The target was a fascin domain-containing protein from Catellatospora, and the sequence used may represent a single domain of it.

Target sequence: MDPFAILQTGVGGGTWLAAGTNRDLTIHNRSGHAIFVALCSGGDSYSAGWAFIPDGGGRAVAIAATGSGEVCLFARTADGRWSFGGSEKFYVAQPWGDSVQQGSTFRIKNARTQRPSLLAGAGELRVVGGVAITMTRDTYFQVT

Starting minibinder, 64 residues: MRILFRNGYDVAGREVVLSAIIDFDASGEFTIRVRFRGATPAEERRLERAFIRLVRSNLSYRLN

Folding the sequences together gives this model.
Amino acid sequence: MDPFAILQTGVGGGTWLAAGTNRDLTIHNRSGHAIFVALCSGGDSYSAGWAFIPDGGGRAVAIAATGSGEVCLFARTADGRWSFGGSEKFYVAQPWGDSVQQGSTFRIKNARTQRPSLLAGAGELRVVGGVAITMTRDTYFQVT
Amino acid sequence: MRILFRNGYDVAGREVVLSAIIDFDASGEFTIRVRFRGATPAEERRLERAFIRLVRSNLSYRLN
């Protein structure tokens, strides 16, 4: 089977993507583990999580089209057995030390600065490293 | 671990779609394969180099 075949199902052409529209980041999890995803917008706006994605599941997140279109992504298993991300630091909230449970949510303003503000959720603020994705169009991401 | 990634770019007024497969081993070393749709050969070389540089400088996978 062509390993690129699953990536051929997207919509071609960008004429429906006008300035100021949201772009979808679609995340599919085929890793064999449930994961929790945190996202942060570019600049100093918001981080949010945890988006729970069971093995075999997926989630679409609407990303605002304003600014650079950059989003930073961090993913981990509930017990931290593995994580995926990058060098772009941002704050998240974790209510139970190193564990994240389904239903643990947060929203943080200024999450890429030294003075983040927890707007919703609970727990200890921690820094994670995200991978920066520049989204001029819809983006698809799958972990296997 | 394998990451499948698809993203579209505006290049010279056209959409160019990058599809990538990134394979990690247990040590965190990785390999990258890319395909493009809608790019000239020169654009493909430029975009591939930029994408590989971005992945090497930014991307991490940690097995604890």

The site lay mainly on two strand-rich stretches of the target, Gly80 to Glu88 and Gly130 to Thr144. These offered backbone hydrogen bonds, a hydrophobic surface that included Trp82, Phe84, Val131, Phe141 and Val143, and a positive charge at Arg137.

All structures and outcomes here were computed, and none rests on a measured affinity. Each step made one substitution in the template, the best binder up to that point, and was judged against it.

## Step 1: Tyr9→Leu

Binder Tyr9, in the first strand, only grazed target Thr136 and Arg137. Leucine was predicted to be harmful, and the template was kept. The variant could not be placed reliably on the target, a result that tyrosine's sparse contacts did not explain.

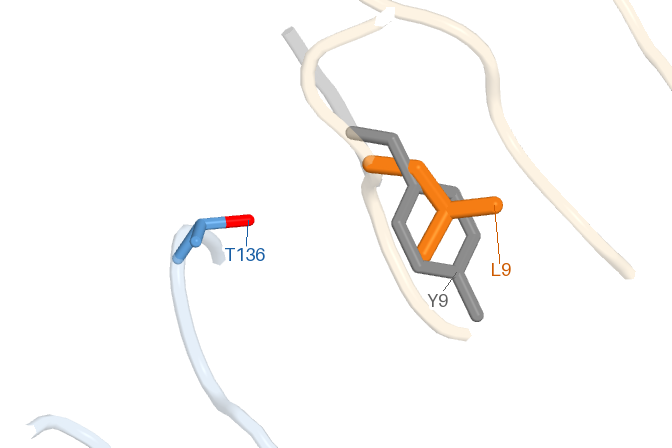
Tyr9→Leu beside target Thr136, with the old side chain in gray, the new one in orange and the target in blue. Only one of the repeated predictions is pictured each time, with dashes for its possible hydrogen bonds; the text counts only contacts that most of the models share.

## Step 2: Ser60→Asn

Ser60, in a binder loop, shared a backbone hydrogen bond with target Gly85. Asparagine was predicted to be very harmful, so serine stayed. No dependable binding arrangement emerged, perhaps because this close approach of two backbones needed a small side chain.

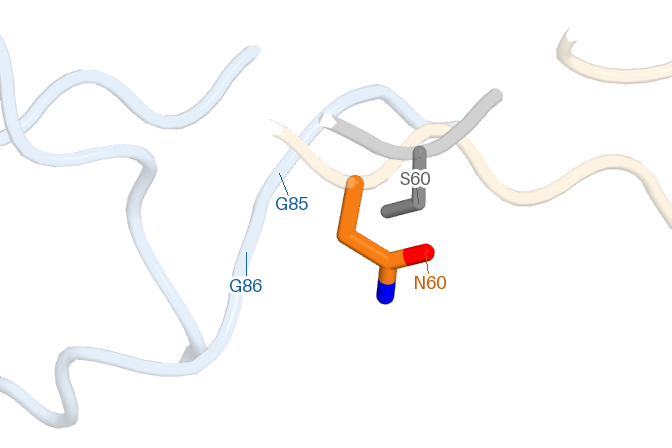
Ser60→Asn with target Gly85 and Gly86.

## Step 3: Ile3→Val

From the binder's first strand, Ile3 rested against target Phe84, Phe141 and Val143. Shortening it to valine was predicted to be harmful and was not carried forward. The resulting complex was uncertain, but valine, with one carbon fewer, probably covered this hydrophobic patch less well.

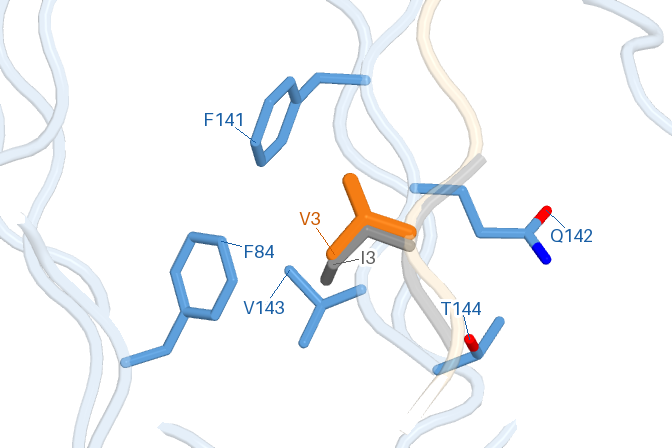
Ile3→Val with target Phe84 and Phe141 through Thr144.

## Step 4: Arg62→Gln

Arg62, in the binder's fourth strand, paired its backbone with that of target Ser83. Glutamine was predicted to be harmful and was set aside. The hydrogen bond survived, which suggested that arginine's charge or reach contributed something beyond the pairing.

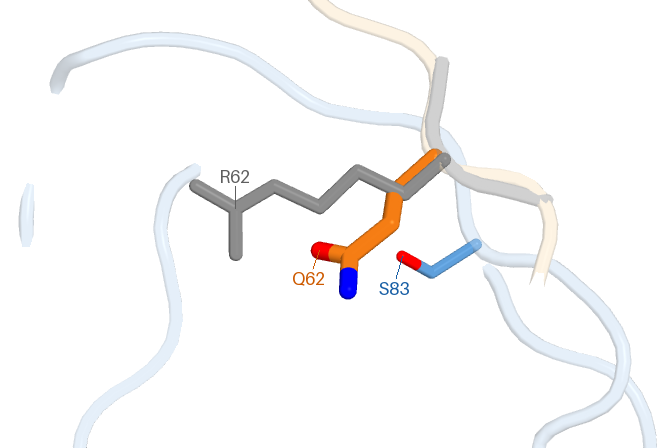
Arg62→Gln opposite target Ser83.

## Step 5: Tyr61→Trp

Binder Tyr61, also in the fourth strand, lay against target Trp82. The substitution was predicted to be strongly harmful, leaving the template unchanged. The model found no convincing placement for the variant. Tryptophan is also aromatic, but its double ring may have been too large for this spot.

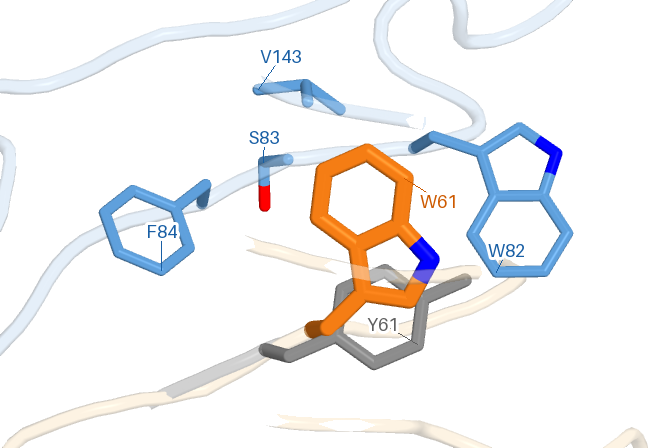
Tyr61→Trp with target Trp82, Ser83, Phe84 and Val143.

## Step 6: Leu54→Gln

Leu54, on the binder's helix, made only glancing contact with target Ala132. Glutamine was predicted to be helpful, and this variant became the template. Its contact with Ala132 was just as light and offered no explanation, although a polar side chain may have suited the rim of the interface better.

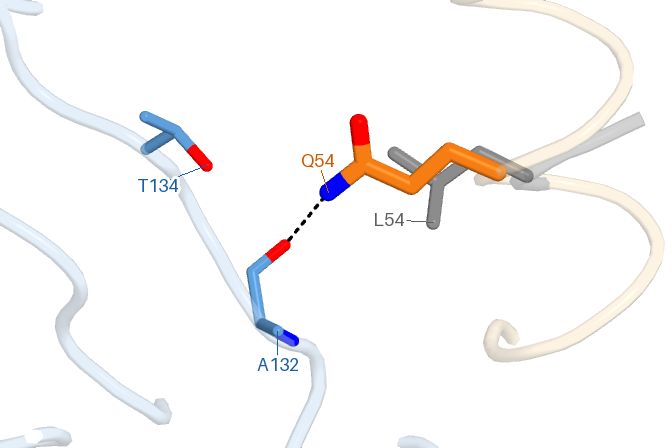
Leu54→Gln near target Ala132 and Thr134.

## Step 7: Tyr9→Leu

The substitution from step 1 was repeated on the template carrying Gln54, where binder Tyr9 still brushed target Thr136 and Arg137. This time it was predicted to be helpful, and Leu9 joined the template. Leucine touched the same residues lightly, while binder Asn7 stopped packing against target Thr139. These contacts did not account for the reversal, but the two steps showed that a substitution's predicted effect can depend on the rest of the sequence.

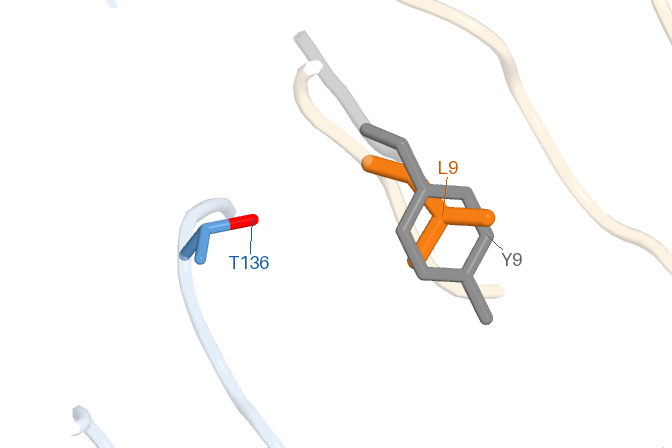
Tyr9→Leu next to target Thr136.

## Step 8: Gly8→Ala

The backbone of Gly8, in the binder's first strand, formed a hydrogen bond with target Thr136. Adding a methyl group was predicted to be harmful, and glycine remained. Alanine kept the bond and gained contact with target Trp16 and Arg137, but binder Glu15 lost its packing against target Arg137, as did binder Arg33 against target Phe4. Making room for the methyl may have cost more than it returned.

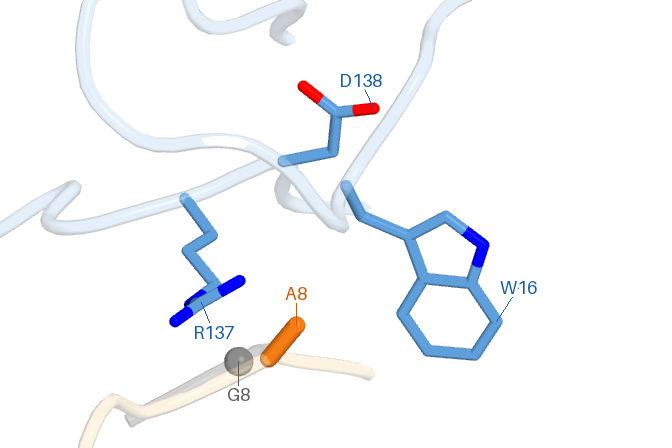
Gly8→Ala with target Trp16, Arg137 and Asp138.

## Step 9: Ile21→Pro

Ile21, in the binder's second strand, sat against target Pro3 and Phe4. Proline was predicted to be severely harmful and was discarded. No trustworthy complex was obtained. Proline lacks an amide hydrogen and constrains the backbone, so it probably disrupted the binder's own sheet.

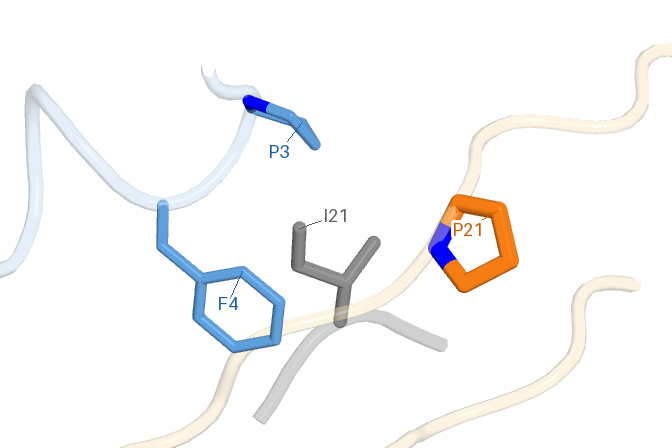
Ile21→Pro, overlaid on the earlier design's pose, with target Pro3 and Phe4.

## Step 10: Arg2→Lys

Binder Arg2, early in the first strand, made a backbone hydrogen bond with target Thr144. Lysine was predicted to be harmless but no better, so the template stood. The bond persisted, although binder Arg33 no longer packed against target Phe4. Either long, positive side chain seemed adequate.

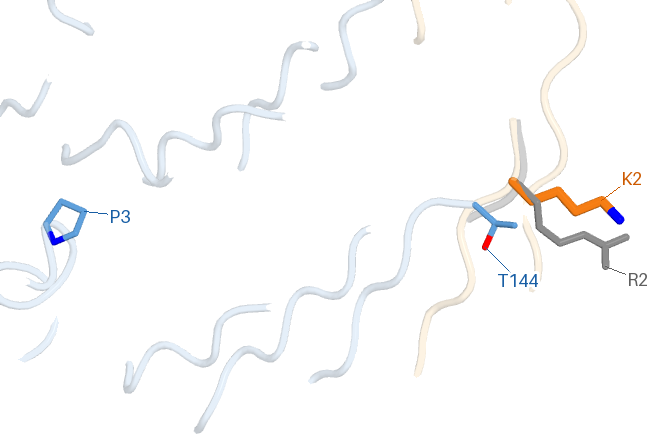
Arg2→Lys with target Pro3 and Thr144.

## Step 11: Ser57→Thr

Ser57, on the binder's helix, scarcely reached target Ser87. Threonine was predicted to be harmless and, offering no gain, was not adopted. It remained at the margin, where an extra methyl probably mattered little, though binder Asn64 lost its packing against target Arg81.

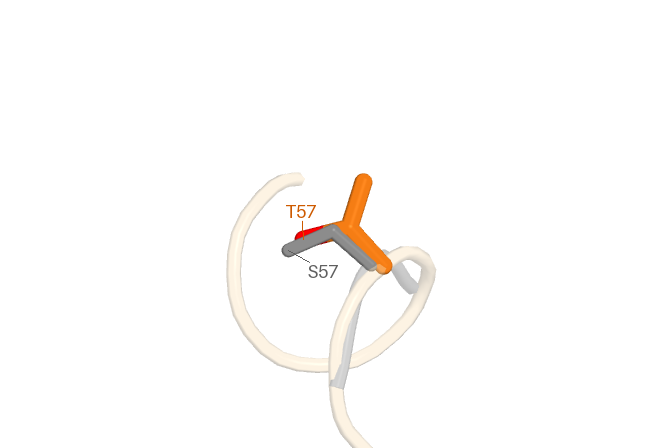
Ser57→Thr, with no target residue close enough to draw.

## Step 12: Gly8→Pro

Binder Gly8 still held its backbone hydrogen bond to target Thr136. Proline was predicted to be very harmful, and glycine was again retained. The binder's placement became uncertain. Together with the alanine result, this suggested that the position needed glycine's small size or backbone freedom.

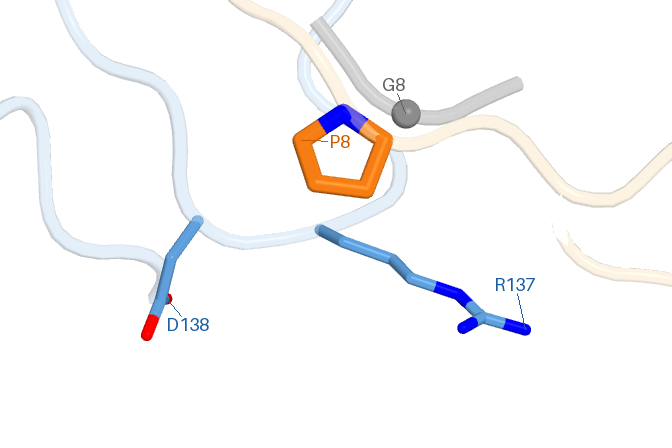
Gly8→Pro with target Arg137 and Asp138.

## Step 13: Arg62→Ile

Isoleucine replaced binder Arg62, the backbone partner of target Ser83. It was predicted to be strongly harmful and was dropped. No reliable complex was modelled. Isoleucine usually suits strands, so the loss of a long, charged side chain, combined with branching near the backbone, was a likelier cause than strand preference.

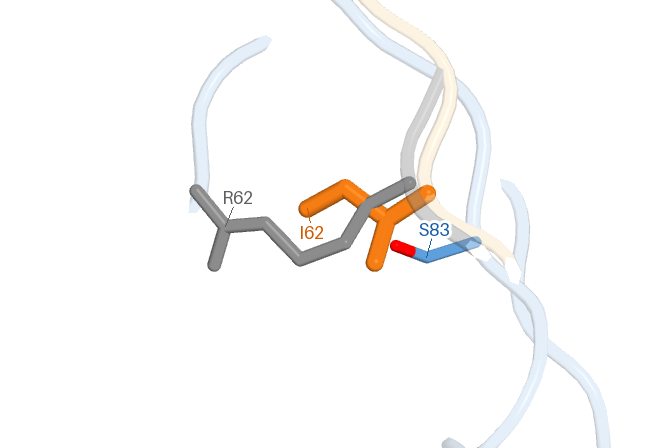
Arg62→Ile opposite target Ser83.

## Step 14: Leu59→Trp

Leu59, in the loop after the binder's helix, leaned on target Phe84 and Val131. Tryptophan was predicted to be very helpful and entered the template.

The larger ring kept both contacts and also reached target Phe141. Binder Phe5 now packed against Phe141 too, and binder Gln54 formed a hydrogen bond to the backbone of target Ala132. In exchange, binder Arg6 and Asn58 lost hydrogen bonds to the backbones of target Leu7 and Ser87, respectively, and Asn58 lost its packing against target Val131. Fuller coverage of the hydrophobic surface probably outweighed these losses.

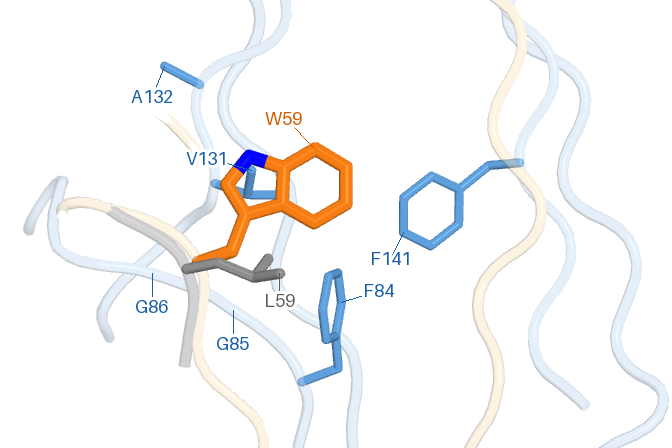
Leu59→Trp with target Phe84, Gly85, Gly86, Val131, Ala132 and Phe141.

## Step 15: Arg62→Leu

Binder Arg62, still paired with target Ser83, was changed to leucine. This was predicted to be harmful, so arginine stayed. As with glutamine, the backbone bond remained. All three replacements were shorter and uncharged, pointing to a role for length or charge that the contacts did not reveal.

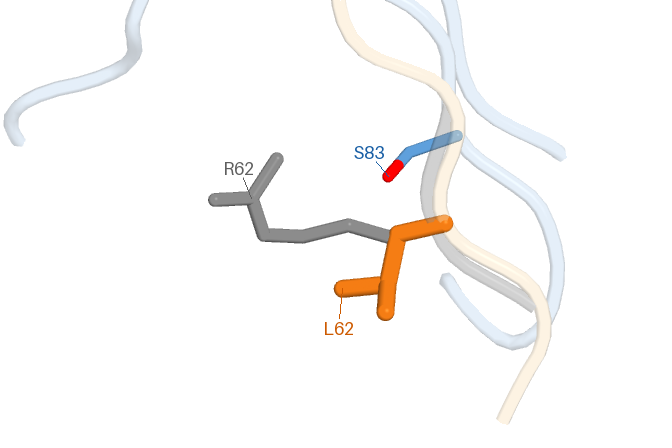
Arg62→Leu opposite target Ser83.

## Step 16: Leu63→Glu

Leu63, in the binder's fourth strand, skimmed target Arg81 and Trp82. Glutamate was predicted to be harmless, with no advantage to carry forward. It touched both residues just as faintly and formed no salt bridge with Arg81, suggesting that this side chain contributed little.

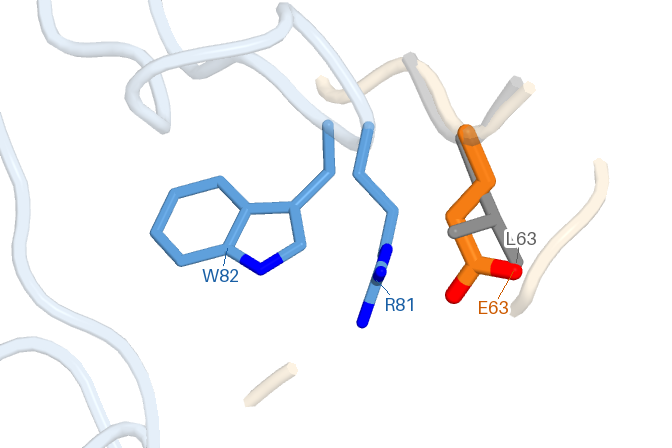
Leu63→Glu near target Arg81 and Trp82.

## Step 17: Ser57→Gln

Binder Ser57, in marginal contact with target Ser87, was lengthened to glutamine. The change was predicted to be harmless but brought no benefit, and serine was kept. The contact stayed slight, consistent with a tolerant position on the helix.

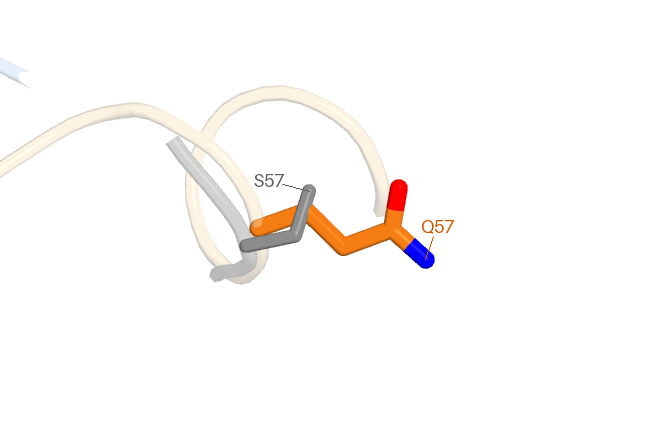
Ser57→Gln, with no target residue near enough to be shown.

The best design overall carried Tyr9→Leu/Leu54→Gln/Leu59→Trp. It was predicted to be far better than the starting binder, and its interface was modelled with confidence.

Final sequence: MRILFRNGLDVAGREVVLSAIIDFDASGEFTIRVRFRGATPAEERRLERAFIRQVRSNWSYRLN

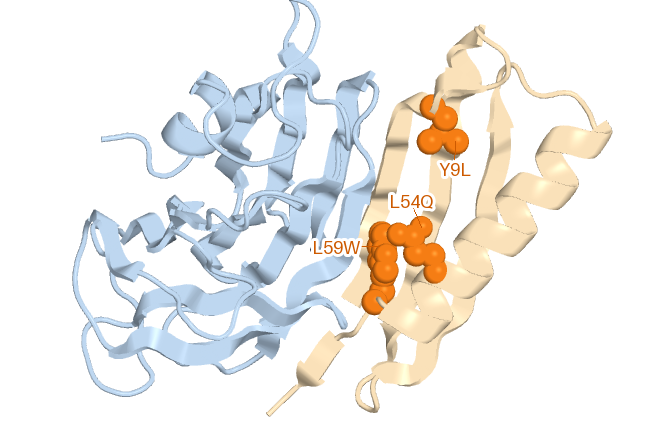
The whole final complex, with the target in pale blue, the binder in pale orange and the side chains that differ from the start as orange spheres.

The predictions favored a binder that paired its backbone with both stretches of the site. Binder positions 2, 4, 6 and 8 bonded to target Thr144, Gln142, Tyr140 and Asp138, while positions 58, 60, 62 and 64 bonded to target Ser87, Gly85, Ser83 and Arg81. Binder Met1, Ile3, Phe5, Phe24, Trp59 and Tyr61 covered the hydrophobic surface, and binder Asp10, never varied, formed a salt bridge with target Arg137.

The preferred size depended on the binder position: tryptophan over leucine at 59 and isoleucine over valine at 3, but tyrosine over tryptophan at 61. The predictions also favored glycine at 8, the small serine at 60, the long, positive arginine at 62 and polar glutamine at 54, with leucine at 9 helping only once Gln54 was present. Positions 2, 57 and 63 tolerated the substitutions tried. The changes to avoid were proline at strand positions 8 and 21, extra bulk at 8, 60 or 61, a smaller side chain at 3, and shorter, uncharged residues at 62.